# Substitutions in a nanobody designed against HycA

The target is the formate hydrogenlyase regulatory protein HycA from Shigella flexneri.

Target sequence: MTIWEISEKADYIAQRHRRLQDQWHIYCNSLVQGITLSKARLHHAMSCAPDKELCFVLFEHFRIYVTLADGFNSHTIEYYVETKDGEDKQRIAQAQLSIDGMIDGKVNIRDREQVLEHYLEKIAGVYDSLYTAIENNVPVNLSQLVKGQSPAA

Starting nanobody, numbered sequentially: EVQLVESGGGLVQPGGSLTLSCAASGFTISDYIMAWYRQAPGKKRELVAGIFDDGITFYMDSVKGRFTISRDNAKNSVYLQMNSLRAEDTAVYYCAADDFVFRSNPDYWGQGTLVTVSS

Backbone model:
Amino acid sequence: MTIWEISEKADYIAQRHRRLQDQWHIYCNSLVQGITLSKARLHHAMSCAPDKELCFVLFEHFRIYVTLADGFNSHTIEYYVETKDGEDKQRIAQAQLSIDGMIDGKVNIRDREQVLEHYLEKIAGVYDSLYTAIENNVPVNLSQLVKGQSPAA
Amino acid sequence: EVQLVESGGGLVQPGGSLTLSCAASGFTISDYIMAWYRQAPGKKRELVAGIFDDGITFYMDSVKGRFTISRDNAKNSVYLQMNSLRAEDTAVYYCAADDFVFRSNPDYWGQGTLVTVSS
Repeated sequence: MTIWEISEKADYIAQRHRRLQDQWHIYCNSLVQGITLSKARLHHAMSCAPDKELCFVLFEHFRIYVTLADGFNSHTIEYYVETKDGEDKQRIAQAQLSIDGMIDGKVNIRDREQVLEHYLEKIAGVYDSLYTAIENNVPVNLSQLVKGQSPAA
Repeated sequence: EVQLVESGGGLVQPGGSLTLSCAASGFTISDYIMAWYRQAPGKKRELVAGIFDDGITFYMDSVKGRFTISRDNAKNSVYLQMNSLRAEDTAVYYCAADDFVFRSNPDYWGQGTLVTVSS
């Protein structure tokens, strides 16, 4: 393999990596804007610490993290929930981000409303678990979300 | 050299108002998401408000309706109007800039300005 063949491969790798990171950033922007512009009362607020990726707070008690999974060239978006104190952090859902800007093969990252709807579907189990626990006067248990988790595909 | 310099902090009574300013130098804010964070003693730094490059704003729930973020790209500056201040708003306030949307670490930080709301 010549230096010029290696150079061409290196440029391809760098371009693909940059393009994937650009898609991730566009997704994050669309999600934040979708949440911000929504008129629905979701009780879902921005509360990100500077050393966290994208995060939100539900009911002043739970945090949702949205992150691009570790690993070079990872296409997996991960959704985590934890209590505000940092206990019981759990991955509750995943999604696939394509290089051409689609989530799970059907949601365009530039469509704020579709991105919001897709996100809400991924975290809906959190609202369901909280509702059920409160209705039945029992302690909240988020561990069941991991068992019922369903990746979109 | 990149700098963000906050000003306008001070001592204020509950129910009072302050306007914080953040002047940027060494870069142009027009393509940046600008945000205010705050850190109370013994607490983690937290997001307060942000403004996208196209002017869409967002706020933490506890400050919605009381705080207003704005930007003036011609003056390379960002502002936080704080009304109806409460003791819980006491913190050092930091201006930050990020070239896209939230990453875990904003690209630039200011030195902070102290806001004290006496109870």

All structures and binding outcomes described here are predicted by computation, and none has been measured.

Step 1. F52L, in the nanobody's CDR2, is predicted to diminish binding relative to the starting design. F52 lies against N29, V32 and Q33 on a target helix, and with leucine the binder cannot be placed reliably. Leucine is still hydrophobic, so the broad, flat ring may be what this surface needs.

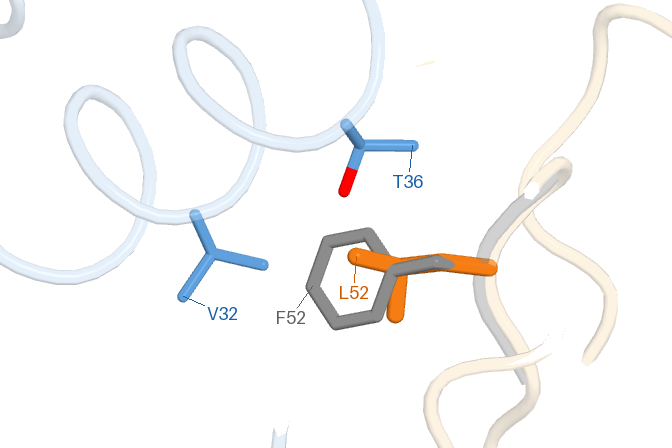
F52L is shown with target V32 and T36, the old binder laid onto the new pose (old side chain gray, new one orange, target residues blue). These views use one predicted model apiece and draw its polar contacts as dashes; a bond that most other predictions lack is treated as absent in the text.

Step 2. F58D/N105V/P106M is disfavored by the calculation. In CDR2, F58 covers target V32 and M46, whereas N105 and P106 in CDR3 have no stable contact. The variant has no dependable pose. Putting a carboxylate against nonpolar side chains is a plausible cause, although removing the proline could also alter the loop.

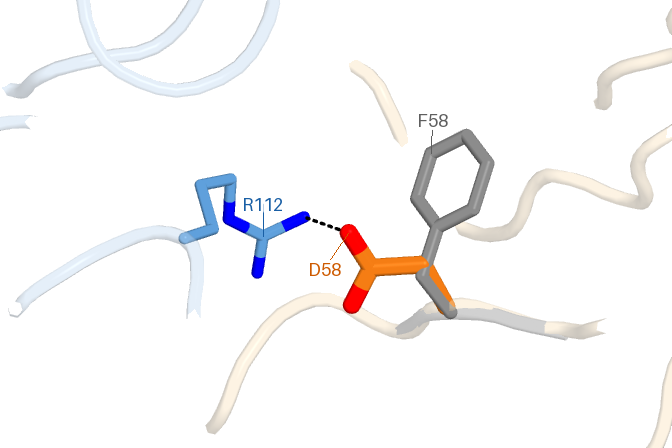
F58D appears with target R112, with the old binder superimposed on the new pose.

Step 3. With I56Y/F100Y/S104L, the modelled interface deteriorates. Beforehand, I56 in CDR2 meets target Q33 and L37, while in CDR3 F100 rests on target H25 and S104 grazes D51. Every replacement adds bulk, but the resulting placement is too uncertain to show which is responsible.

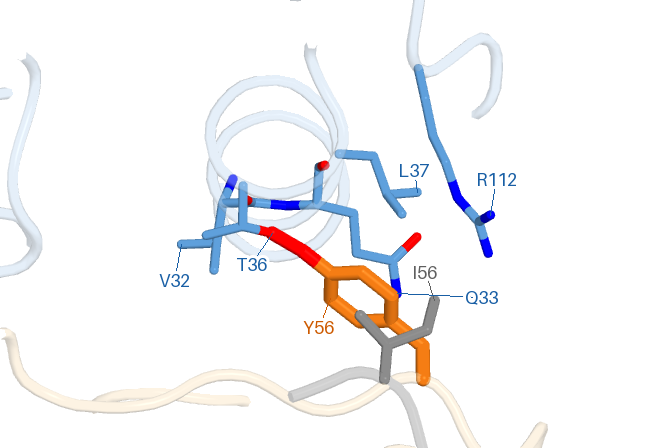
I56Y is shown among target V32, Q33, T36, L37 and R112.

Step 4. The I33V/F102M variant is predicted to bind more weakly. I33 in CDR1 only brushes target N29, while F102 in CDR3 sits against the hydrophobic target residues M46 and L54. No reliable complex emerges, and the loss of the ring cannot be separated from the trimming of I33.

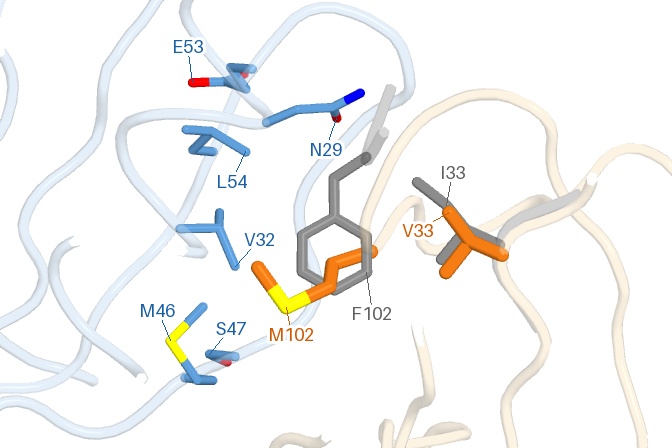
F102M and I33V are drawn with target N29, V32, M46, S47, E53 and L54.

Step 5. For F52Y/D54Y, the predicted effect is negative. These CDR2 substitutions add a hydroxyl to the ring lying on the target helix and remove the charge that lets D54 form a salt bridge with target R112. Either could explain why the binder loses a well-defined position. The starting design remains the current lead.

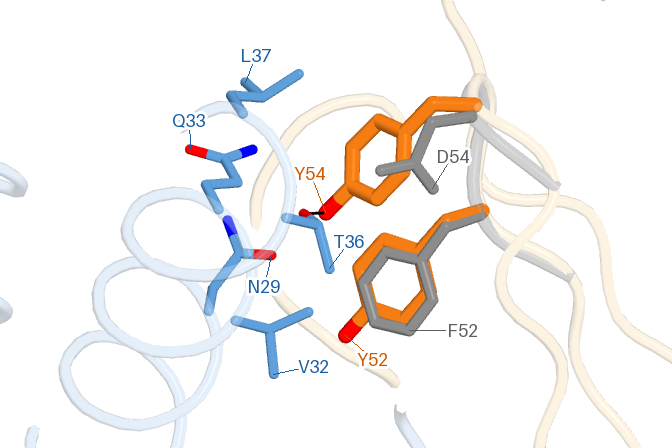
D54Y and F52Y appear with target N29, V32, Q33, T36 and L37, the old binder overlaid on the new pose.

Step 6. T57A/D99R/F102M is predicted to boost binding greatly and becomes the current lead. In CDR3, D99 has no steady partner, but R99 makes a backbone hydrogen bond to target N29. M102 keeps the contacts with target M46 and L54 and adds A49, while position 57 in CDR2 still only skims target T36. Elsewhere, framework M60 gains packing against target M46 and S47, binder I56 leaves Q33, and binder D61 approaches the like-charged target E60. The new hydrogen bond may anchor CDR3, though this step isolates no single substitution.

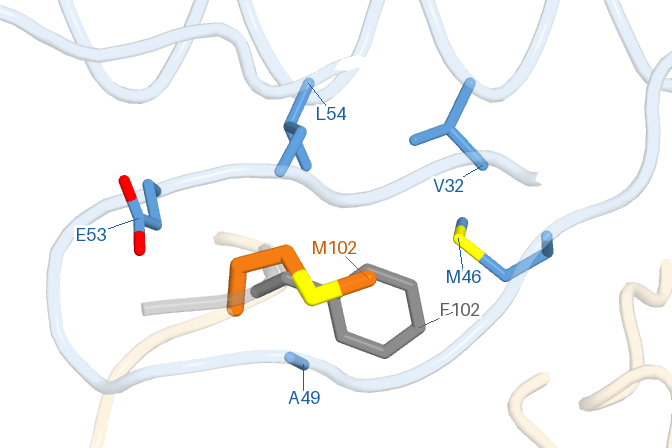
F102M is shown with target V32, M46, A49, E53 and L54.

Step 7. I56M/S104N is strongly disfavored against the new lead. Locally it looks useful: M56 adds target Q33 to the contacts with T36 and L37, and N104 adds a hydrogen bond to target D51. However, framework D61 loses its packing on target A45 and its main-chain hydrogen bond with M46, and binder M60 loses S47. These losses around the target strand may outweigh the local gains.

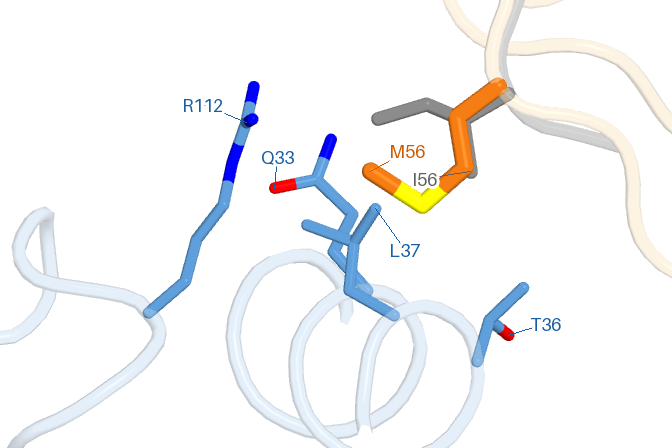
I56M is drawn beside target Q33, T36, L37 and R112.

Step 8. F58Y/V101Q is predicted to diminish binding sharply. In the current lead, F58 contacts target V32 and M46, and V101 in CDR3 fits against target C28 and N29, with a backbone hydrogen bond to the latter. The variant cannot be placed with confidence, perhaps because both replacements bring larger, more polar groups into close packing.

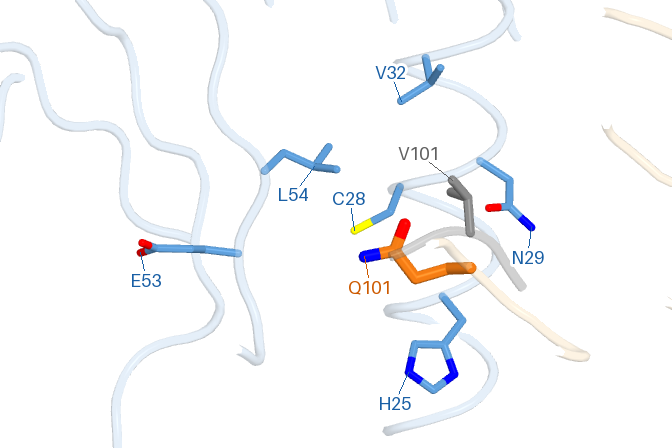
V101Q appears with target H25, C28, N29, V32, E53 and L54.

Step 9. F52T has a large negative predicted effect. The ring's contacts with target N29, V32 and Q33 give way to an unresolved binding mode. As with leucine, the smaller side chain probably cannot cover this stretch of helix.

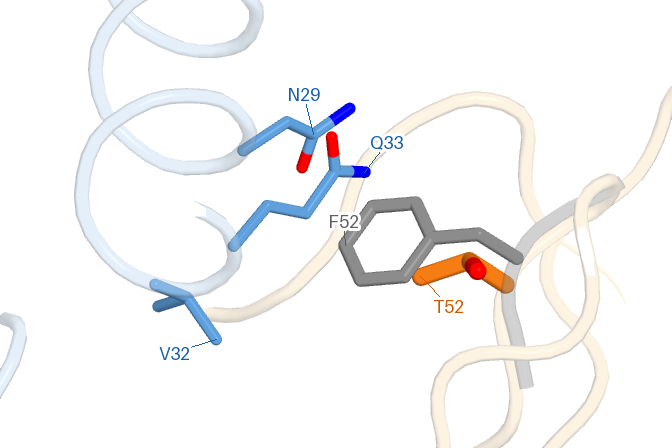
F52T is shown with target N29, V32 and Q33.

Step 10. With R103Y/S104Y in CDR3, the nanobody is predicted to bind much more weakly. R103 lies against target H25 and S104 against target D51, and the variant yields no trustworthy pose. Adjacent bulky rings may crowd the loop, or the lost positive charge may matter.

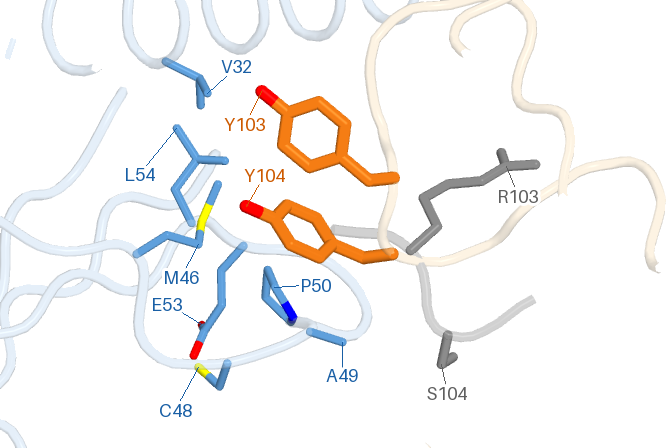
S104Y and R103Y are drawn with target V32, M46, C48, A49, P50, E53 and L54, the old binder laid onto the new pose.

Step 11. M102Y leaves predicted binding essentially unchanged and is not kept. The side chain leaves target M46, A49 and L54 for W24, H25, C28 and the stretch from P50 to E53. It forms a backbone hydrogen bond to target H25 and bonds to the main chain of K52 and E53. Binder D61 gains a salt bridge with target K84 but loses A45, and binder S104 loses D51. The new contacts appear only to compensate for those given up.

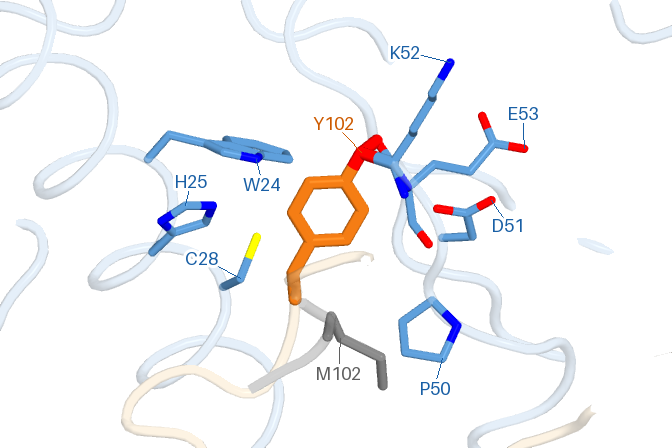
M102Y is shown among target W24, H25, C28, P50, D51, K52 and E53.

Step 12. With F52Y alone, the modelled interface deteriorates severely. Tyrosine retains the ring that meets target N29, V32 and Q33, yet no convincing pose results. Aromatic character therefore seems insufficient, and the hydroxyl may lack either room or a hydrogen-bonding partner.

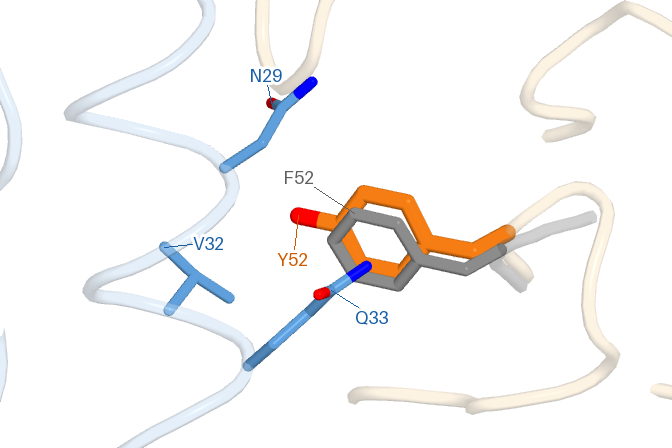
F52Y appears beside target N29, V32 and Q33.

Step 13. I56V/F100G is heavily disfavored by the calculation. In the current lead, I56 touches target T36 and L37, and F100 spans target D22, H25 and I26. The variant's placement is uncertain. Both substitutions remove nonpolar surface facing the helix, and glycine may also loosen CDR3.

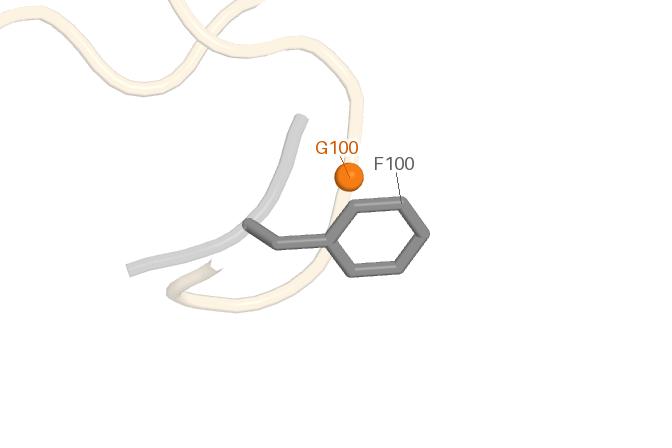
F100G is shown with the old binder overlaid on the new pose and no target residue near enough to draw.

Step 14. M102F, which restores the starting residue, is predicted to boost binding and gives the new current lead. F102 keeps target M46 and L54 while giving up A49, and binder D61 no longer sits near target E60. A rigid nonpolar ring may fit this patch better, and reduced charge repulsion may help. The result also points to T57A/D99R as the source of the gain in step 6.

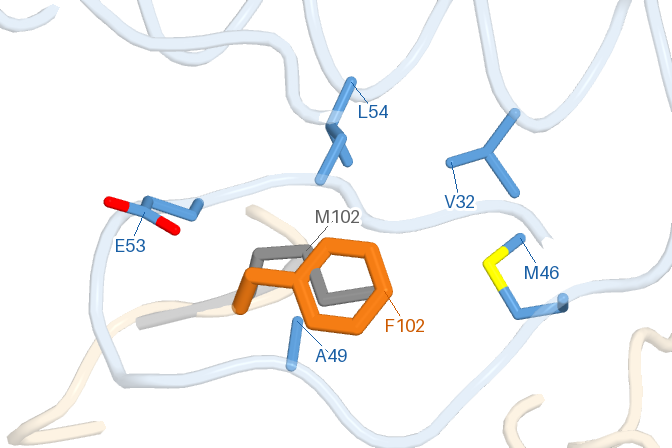
M102F is drawn with target V32, M46, A49, E53 and L54.

Step 15. For D54N/F100Y the predicted effect is positive, and both substitutions join the current lead. Position 54 trades its salt bridge with target R112 for a hydrogen bond to Q33. Y100 keeps target H25 and adds I26, while binder M60 loses S47. Closer engagement of the helix may explain the gain, but neither substitution is tested alone. F100Y also occurs in the disfavored step 3, so a losing combination need not rule out its members.

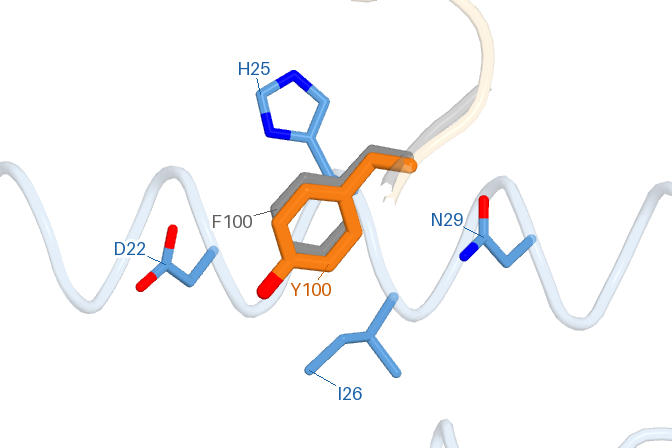
F100Y appears with target D22, H25, I26 and N29.

Step 16. N105P is about neutral in the calculation and is not carried forward. Neither residue at this CDR3 position holds a steady contact with the target, which may explain the tolerance. Elsewhere, binder Y37 and M60 gain packing, while Y100 loses target I26 and binder K44 nears the like-charged target K52.

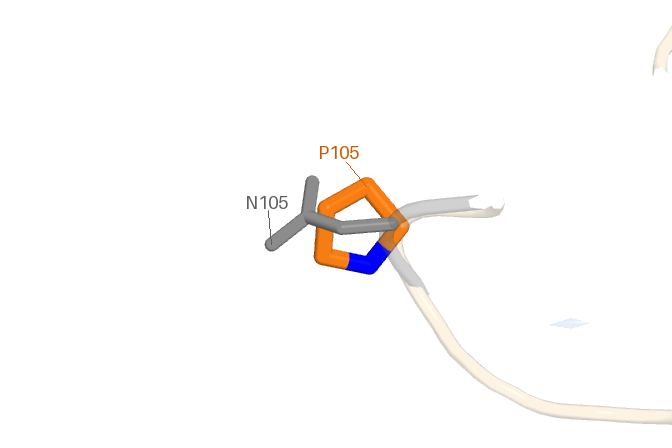
N105P is shown with no target residue close enough to be drawn.

Step 17. The CDR2 variant N54T/A57H/Y59M is predicted to bind far more weakly. T54 loses the hydrogen bond to target Q33, H57 merely grazes T36 as alanine does, and M59 loses a marginal contact with M46. The pose shifts, separating binder F52 from target N29, F58 from V32 and D61 from A45, and binder D61 again approaches target E60. New packing by binder L47 and M60 apparently cannot offset this disruption.

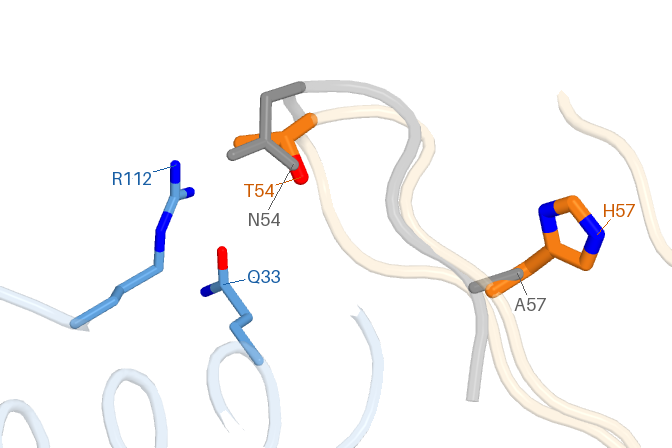
N54T and A57H are drawn with target Q33 and R112.

The best design is the lead from step 15, which carries D54N/T57A/D99R/F100Y. It is strongly favored over the starting nanobody by the calculation, and its interface is modelled with confidence.

Final sequence: EVQLVESGGGLVQPGGSLTLSCAASGFTISDYIMAWYRQAPGKKRELVAGIFDNGIAFYMDSVKGRFTISRDNAKNSVYLQMNSLRAEDTAVYYCAADRYVFRSNPDYWGQGTLVTVSS

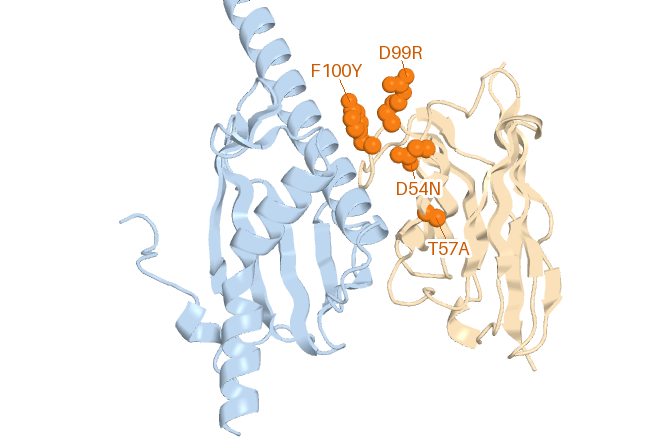
The whole final complex shows the target in pale blue and the binder in pale orange, with side chains that differ from the start as orange spheres.

The predictions favor a binder that covers both the HycA helix from H25 to L37 and the neighboring strand residues A45, M46 and L54. In CDR2, the clearest preference is phenylalanine at 52, where leucine, threonine and tyrosine are each disfavored alone. Nonpolar I56 and F58 extend the packing along the helix, and N54 supplies an amide for hydrogen bonding to target Q33, although these positions are varied only in combinations.

In CDR3, the favored design uses R99 and V101 for backbone hydrogen bonds to target N29, with aromatic Y100 and the long side chain of R103 against target H25. At 102, phenylalanine is preferred to methionine for the hydrophobic patch of target V32, M46 and L54, whereas tyrosine relocates without net gain. Framework M60 and D61 hold the target strand through packing and a main-chain hydrogen bond.

The calculations disfavor combinations that put charged or more polar groups at 58 and 101, strip side-chain bulk from 56 and 100, or place rings at both 103 and 104. They also argue against gaining local contacts at the expense of the framework's hold on target A45 and M46.